# An antibody against the C-terminal all-beta domain of a plant alpha-amylase/branching enzyme

The surface covered by this antibody Fv combined an N-terminal helix, a patch of beta strands and several loops, with many aromatic side chains and a few charged ones. It belonged to an alpha-amylase/branching enzyme C-terminal all beta domain-containing protein from flowering plants (Mesangiospermae), possibly represented here by a single domain.

Target: MQQFDQAMQHVEAKYGFMTSEHQYVSRKDEGERVIVFERGNLVFVFNFHWHESYCGYRVGCSKPGKYKIVLDSDDLLFGGFNRLNHDVEFFSAEGWYDNRPRSLLVYAPNRTAVVYALVEDEPKATGNLQLTENVKNC

Starting antibody: VH: QVQLVQSGAEVKKPGASVKVSCKASGYISFLLPINWMRQAPGQGLEWMGWIFEFIAKPTYADKFQGRVTFTLDTSISTAYMELSRLRSDDTAVYYCARSIFLLLIFDYWGQGTLVTVSS VL: DVVMTQSPLSLPVTLGQPASISCRSSQSLLFSNGIYLLHWYLQKPGQSPQLLIYLASKRFSGVPDRFSGSGSGTDFTLKISRVEAEDVGVYYCMQAYTIPPTFGQGTKLEIK

The two are predicted to dock like this:
């Protein structure tokens, strides 16, 4: 539990998201119980549903490039169930989604908060949504 | 170190309202919900609901729906619980607690705020 | 709502002896893969509750190893291998499987 606070502070130190001027809520779905928002180069995916996990869930993002999980409330270190592999790389796909220029395809486990960071900006990156190991192994 | 510090004890008359504050000392992430519980004298614990920055509306237990309001002021890391139309059976110690997201593991609790409702 | 039933409600124990507290839920608390959404708290006299055991069997940071939790389905147990004076207080189980989360009635542990 104390380790989650330390992980959050580390993410803030590296990405500066608490003071970022960029803030955008791309999805706020009461039926699915999902909120997706951006702060700086981070994409936050919250699943508030008690029972439903969403495999192959599309979330909007702002930039072409490589995203990776940088915070995961489901991590074993935080007492979670470790349903997500943090070594998986997510390449944002072309095409507008949720009023955002690009998107990712993720696994959104129930009762979790997962943060994806742009770790490599690739302005010319192209391609379709990709099934990652996290989605394939749902 | 994370600590939750609540406002002091209050004495109220029936029909009044009370607003209890819960201030996080140290840096508390917006990613962790604040829950409210109460404990009547000599009784067990009762969950009242929770608030989370990114949800449009807090969640309230049915028993308190319509009488309780949760708010957050993230600029000063403080949560508030306001209970209206107080009755004598609202006399209790009110606690705030942080949870690890939606697993409802209450790892840090405030010290409690005694609210006494008497004529 | 899920009803949580604790027994005993009063538990006088001699220092150094073991103690066992039972908690039963009105429905299964199984989340997935043997994970149960059941937590244990201790409220020492005059204090707020403090987390002891989460997910039925995991000790919270700083909790002595004389505390252990076990159980499955609807039946859960908190054990103290050797009771110390600092263990006095009221023990609560709580289910986190459904909204609202609900607490047991509490078990008051006292030194005789």
């Amino acid at each position: 539990m104390q380790q989650f606070d330390q992980a959050m502070q580390h993410v803030e130190a590296k990405y500066g998201f608490m003071t970022s001027e960029h803030q955008y809520v791309s999805r706020k779905d009461e039926g699915e119980r999902v909120i997706v928002f951006e702060r700086g180069n981070l994409v936050f995916v919250f699943n508030f549903h008690w029972h439903e996990s969403y495999c192959g869930y599309r979330v909007g993002c702002s930039k072409p490039g490589k995203y990776k999980i940088v915070l995961d409330s489901d991590d074993l270190l935080f007492g979670g169930f470790n349903r997500l592999n943090h070594d998986v790389e997510f390449f944002s796909a072309e095409g507008w989604y949720d009023n955002r220029p690009r998107s990712l395809l993720v696994y959104a486990p129930n009762r979790t908060a997962v943060v994806y960071a742009l770790v490599e900006d690739e302005p010319k990156a192209t391609g379709n949504l990709q099934l990652t190991e996290n989605v394939k192994n749902c | 170190q994370v600590q939750l510090v609540q406002s002091g004890a209050e004495v109220k008359k029936p029909g009044a309202s009370v607003k209890v504050s819960c201030k996080a000392s140290g840096y508390i992430s917006f990613l962790l919900p604040i829950n409210w519980m109460r404990q009547a004298p000599g009784q067990g614990l009762e969950w009242m609901g929770w608030i989370f920055e990114f949800i449009a509306k807090p969640t309230y237990a049915d028993k308190f729906q319509g009488r309780v309001t949760f708010t957050l002021d993230t600029s000063i890391s403080t949560a508030y619980m306001e209970l209206s139309r107080l009755r004598s059976d609202d006399t209790a110690v009110y606690y705030c607690a942080r949870s690890i997201f939606l697993l409802l593991i209450f790892d840090y609790w405030g010290q409690g705020t005694l609210v006494t409702v008497s004529s | 709502d899920v009803v949580m039933t604790q027994s005993p409600l009063s538990l006088p124990v001699t220092l150094g002896q073991p103690a066992s507290i039972s908690c039963r839920s009105s429905q299964s608390l199984l989340f997935s893969n043997g994970i149960y959404l059941l937590h244990w708290y201790l409220q020492k006299p005059g204090q707020s509750p403090q987390l002891l055991i989460y997910l039925a069997s995991k000790r919270f940071s700083g909790v002595p190893d004389r505390f252990s939790g076990s159980g499955s389905g609807t039946d859960f147990t908190l054990k103290i291998s050797r009771v110390e004076a600092e263990d006095v207080g009221v023990y609560y189980c709580m289910q986190a499987y459904t909204i609202p989360p609900t607490f047991g009635q509490g078990t008051k542990l006292e030194i005789k």

Residues are numbered sequentially along each chain, not by an antibody scheme. All interfaces were computer models, and the effects on binding were predicted from them, not measured.

## 1. Heavy-chain L32→D + F54→L

Heavy-chain L32→D + F54→L was predicted to be damaging relative to the starting antibody, the first running best. L32 had rested against target F4, and F54 against target F37 and F46. The variant could not be placed reliably. A charge near a phenyl ring or the loss of an aromatic side chain could each have been responsible.

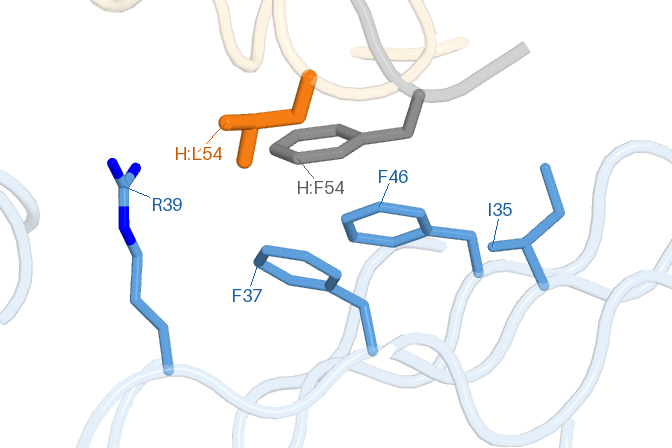
Heavy-chain F54→L beside target F37 and F46, with the old side chain gray, the new one orange and target residues blue. Dashes in these pictures mark polar contacts in a single prediction; a bond that most other predictions lack is treated as absent in the text.

## 2. Heavy-chain L31→K + light-chain I99→V

Predicted affinity fell with heavy-chain L31→K + light-chain I99→V. L31 had touched target M8 and F46, while I99 lay against target W50. No dependable pose emerged. Burying lysine among nonpolar groups is usually costly, although the shorter valine may also have contributed.

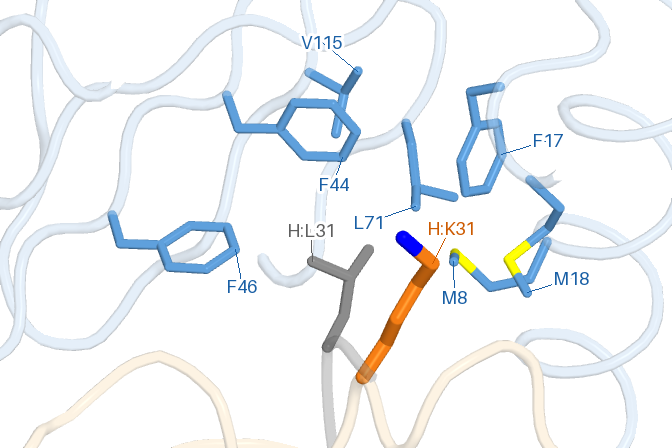
Heavy-chain L31→K near target M8, F44 and F46.

## 3. Heavy-chain L31→R + F101→W

Heavy-chain L31→R + F101→W was expected to hurt. F101 had fitted among target F46, F48, R111, T112 and A113, where tryptophan may have been too bulky. Arginine again brought charge to a nonpolar site. With the new geometry uncertain, neither explanation could be confirmed.

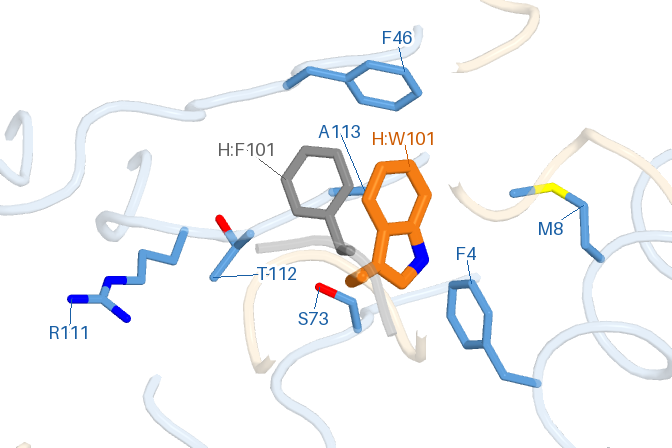
Heavy-chain F101→W among target F46, R111, T112 and A113.

## 4. Heavy-chain F54→I + light-chain F31→N

Heavy-chain F54→I + light-chain F31→N gave a predicted loss. It removed two rings, one from target F37 and F46, the other from target F81, R83 and N110. The variant had no convincing placement, so lost aromatic packing was only a plausible cause.

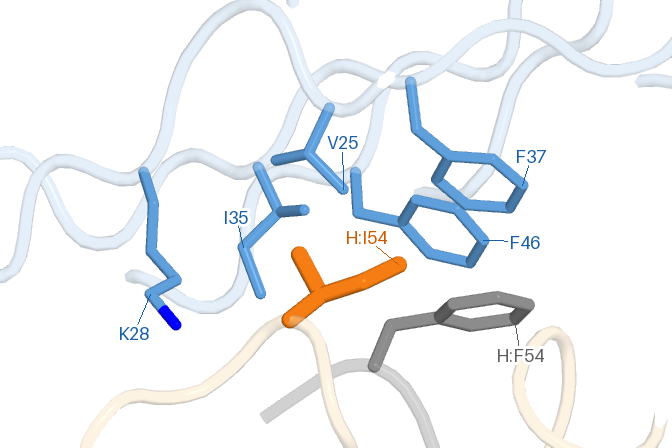
Heavy-chain F54→I facing target I35, F37 and F46.

## 5. Heavy-chain F101→Q + L102→Y

Heavy-chain F101→Q + L102→Y lowered predicted affinity, leaving the starting antibody as the running best. Both CDR-H3 residues had contacted target F48 and R111, and L102 also reached target W50. The new contacts could not be established. Glutamine may have been too polar for its site, or tyrosine too large.

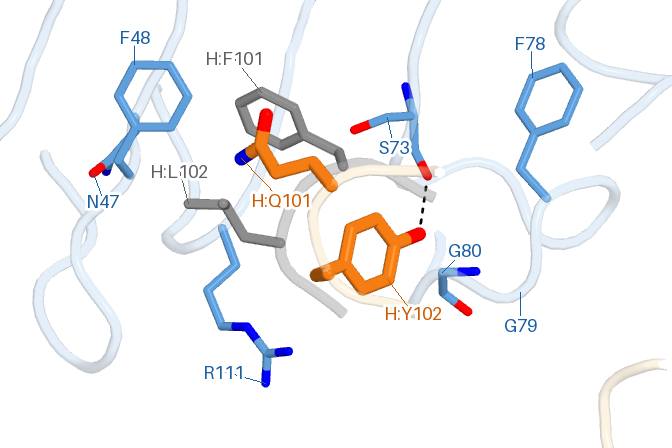
Heavy-chain F101→Q + L102→Y near target N47, F48 and R111.

## 6. Heavy-chain L32→S + L103→H

Heavy-chain L32→S + L103→H was predicted to be advantageous and became the running best. S32 made no consistent contact, but heavy-chain I100 now met target F4, which L32 had covered. Position 103 exchanged packing on target F81 for a hydrogen bond to the backbone of target S73. Histidine's polar ring may suit this loop, although the two edits were not tested separately.

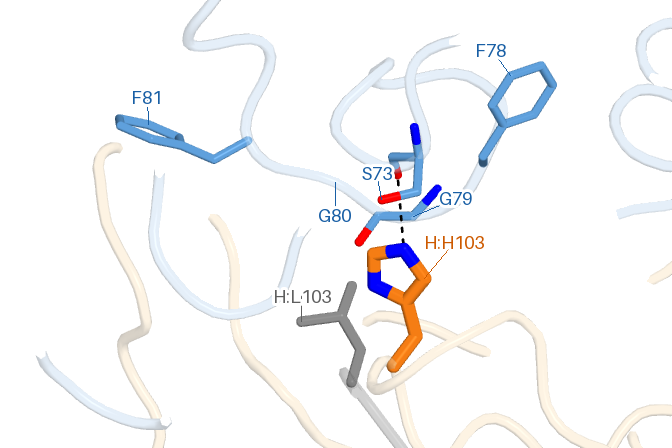
Heavy-chain L103→H beside target S73, F78 and F81.

## 7. Heavy-chain L31→Y

Predicted affinity rose with heavy-chain L31→Y, which was carried forward. In the running best, leucine had touched target F4, M8 and F46. Tyrosine kept these and reached target L71, S73, A113 and V115, suggesting room for a large, uncharged side chain. Elsewhere, heavy-chain D107 switched from packing against target M1 to hydrogen bonding with its backbone, and heavy-chain F30 met target R39.

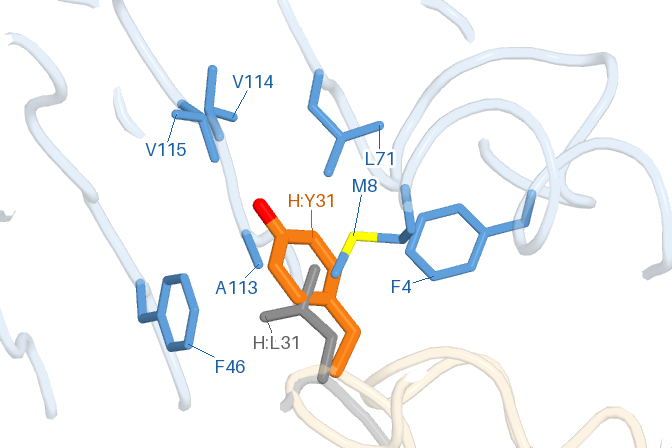
Heavy-chain L31→Y among target F4, M8, F46, L71 and V115.

## 8. Heavy-chain F54→Y + H103→T

A predicted loss followed heavy-chain F54→Y + H103→T. Y54 kept target F37, added F46 and hydrogen bonded to target R39. T103, however, gave up histidine's bonds to the backbone of target S73 and F78, and heavy-chain D107 lost its bond to target M1. Those losses may have outweighed tyrosine's additions.

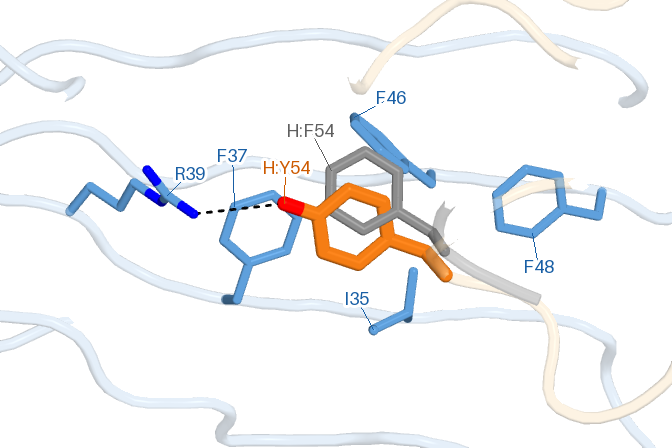
Heavy-chain F54→Y near target F37, R39 and F46.

## 9. Heavy-chain Y31→L + P33→A

Heavy-chain Y31→L + P33→A produced a large predicted gain and became the running best. L31 covered less of the target than tyrosine had, and neither residue at position 33 made steady contact. Nearby, heavy-chain S29 gained packing on target F4 and a backbone hydrogen bond to target D5, while heavy-chain I28 left target M8, Q9 and M18.

This design differed from design 6 only by P33→A, which isolated that edit as beneficial with leucine at position 31. Removing proline's backbone constraint probably let CDR-H1 settle differently against the helix.

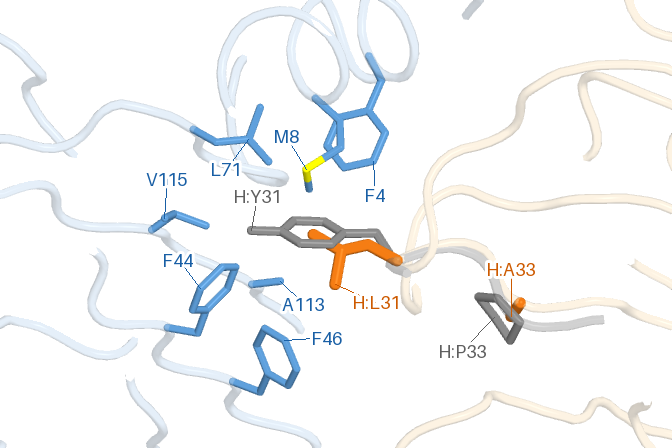
Heavy-chain Y31→L + P33→A with target F4, M8, F46 and A113.

## 10. Heavy-chain D107→L

Predicted affinity fell sharply with heavy-chain D107→L. Aspartate had hydrogen bonded to the backbone of target M1, whereas leucine merely rested against that residue. This single edit suggested that nonpolar contact was a poor substitute for a polar partner at the target's N-terminus.

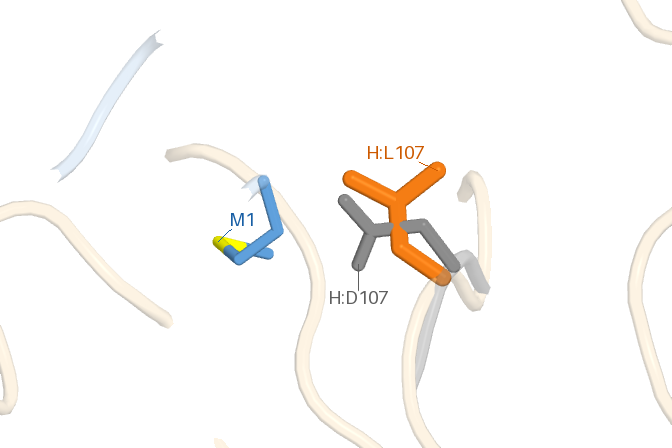
Heavy-chain D107→L next to target M1.

## 11. Heavy-chain S32→P + Y108→F

Heavy-chain S32→P + Y108→F was predicted to be severely damaging. Both original residues had only grazed the target. F108 packed against target Q2 and P32 made no stable contact, but heavy-chain Y27 lost target D5, and heavy-chain S29 lost both F4 and D5. Proline may have distorted CDR-H1, though a role for the missing tyrosine hydroxyl could not be excluded.

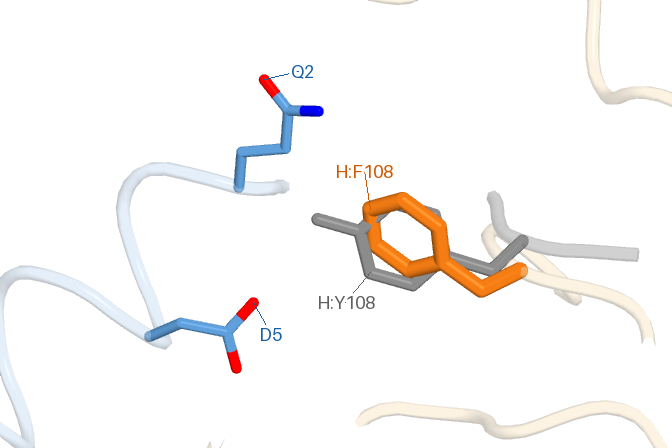
Heavy-chain Y108→F beside target Q2 and D5.

## 12. Light-chain T98→K

Light-chain T98→K was expected to hurt badly. Threonine had only brushed target W50, and lysine found no lasting partner. Heavy-chain S29, I100 and I105 lost contacts with target D5, F78 and G79, respectively. The local contacts did not explain so large an effect.

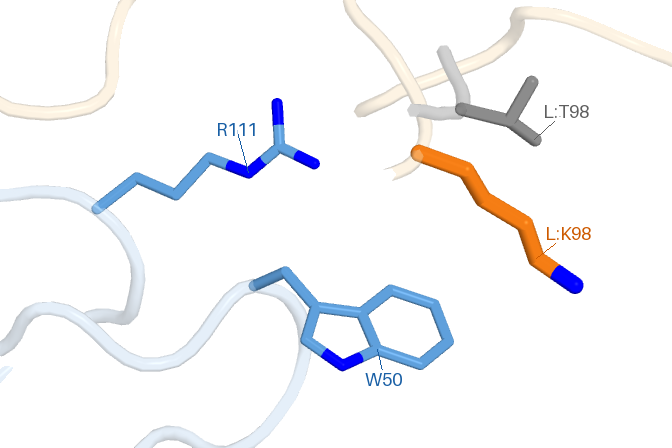
Light-chain T98→K near target W50 and R111.

## 13. Light-chain A96→W

With light-chain A96→W, predicted affinity fell. Alanine had scarcely reached target W50 and R111, whereas tryptophan packed against both and against target F81, with a backbone hydrogen bond to R111. Meanwhile heavy-chain L31, heavy-chain I100 and light-chain Y54 lost target A113, F78 and G79, respectively. The large ring may have gained its contacts by displacing others.

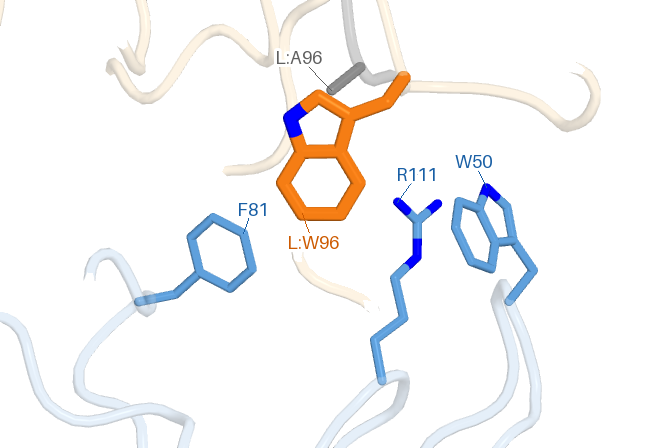
Light-chain A96→W among target W50, F81 and R111.

## 14. Heavy-chain Y27→M + I100→E

Heavy-chain Y27→M + I100→E brought a large predicted loss. Y27 had lain along target D5, M8 and Q9, and I100 among target M1, F4 and F78. The variant yielded no trustworthy pose. Glutamate would plausibly fit that oily cluster poorly, but removing the ring from the helix could also have mattered.

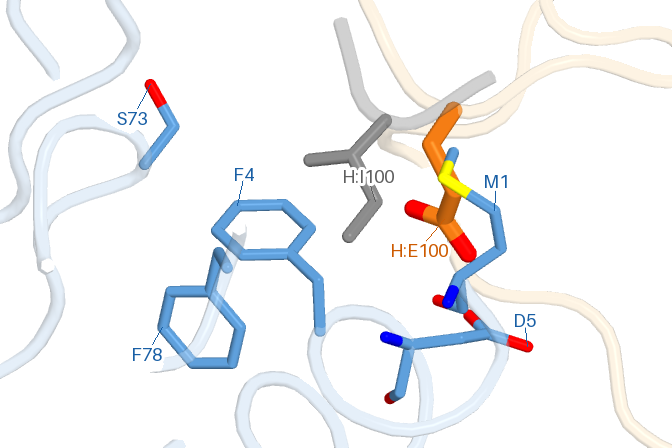
Heavy-chain I100→E near target M1, F4 and F78.

## 15. Heavy-chain I28→N + S29→I

Heavy-chain I28→N + S29→I was predicted to be highly damaging. I28 had made only glancing contact with target D5, while S29 had nestled against target F4 and M8 with a backbone hydrogen bond to D5. Branched isoleucine may have crowded that close approach, although the variant's placement remained unresolved.

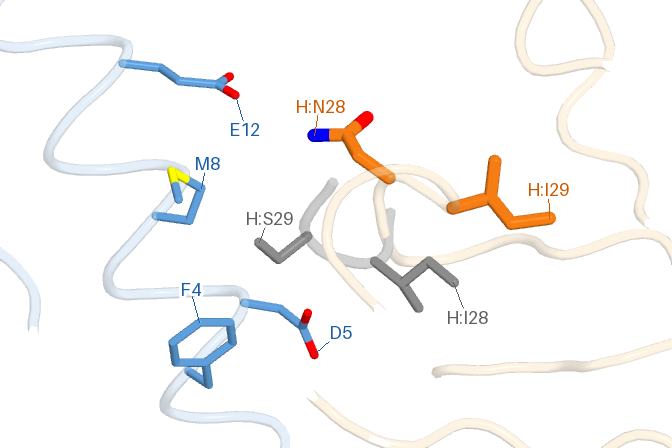
Heavy-chain I28→N + S29→I laid onto the earlier design's pose, beside target F4, D5 and M8.

## 16. Heavy-chain I28→F + I55→V

Heavy-chain I28→F + I55→V was expected to hurt and was not kept. F28 lost isoleucine's faint contact with target D5, and V55 still touched target F48. Light-chain Y97 gained a backbone hydrogen bond to target R111, but heavy-chain S29 lost its bond to target D5 and heavy-chain H103 its packing on target S73. The cost may therefore have been indirect.

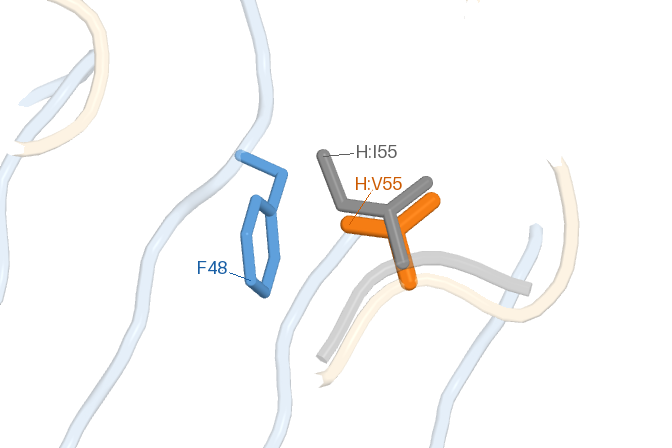
Heavy-chain I55→V against target F48.

## The best design and what the target wants

Design 9 was the best overall, with a large predicted gain over the starting antibody. It carried heavy-chain L32→S + P33→A + L103→H.

Final antibody: VH: QVQLVQSGAEVKKPGASVKVSCKASGYISFLSAINWMRQAPGQGLEWMGWIFEFIAKPTYADKFQGRVTFTLDTSISTAYMELSRLRSDDTAVYYCARSIFLHLIFDYWGQGTLVTVSS VL: DVVMTQSPLSLPVTLGQPASISCRSSQSLLFSNGIYLLHWYLQKPGQSPQLLIYLASKRFSGVPDRFSGSGSGTDFTLKISRVEAEDVGVYYCMQAYTIPPTFGQGTKLEIK

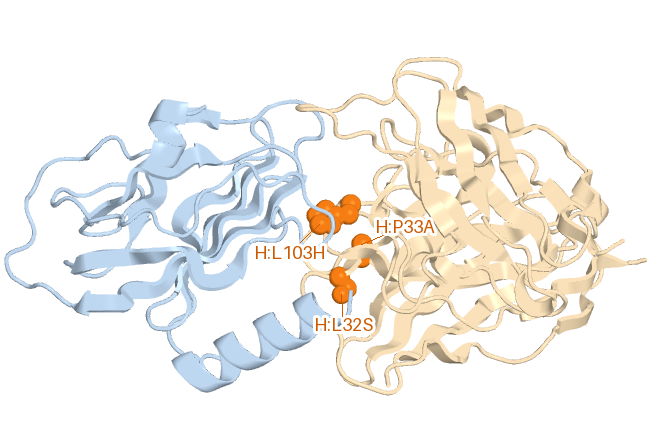
The final complex, with the target pale blue, the antibody pale orange and side chains that differ from the start as orange spheres.

The predictions favored broad nonpolar coverage. On the heavy chain, this meant leucine or tyrosine at 31 against target F4, M8 and F46, phenylalanines at 54 and 101 over the strands, and I100 against target M1, F4 and F78. Light-chain F31 and I99 covered target F81 and W50, respectively. Most of these positions were changed only in pairs, so their individual needs remained inferences.

Polar groups were favored where they met the target's backbone: heavy-chain H103 at target S73 and F78, and heavy-chain D107 at target M1. Heavy-chain R98, never edited, formed a salt bridge with target D5. Small residues at heavy-chain 29, 32 and 33 appeared to help CDR-H1 fit the helix.

The predictions argued against designs with charge at heavy-chain 31 or 100, proline at heavy-chain 32 or 33, leucine at heavy-chain 107, lysine at light-chain 98 or tryptophan at light-chain 96. Extra contacts at one position did not ensure a predicted gain when others were lost across the interface.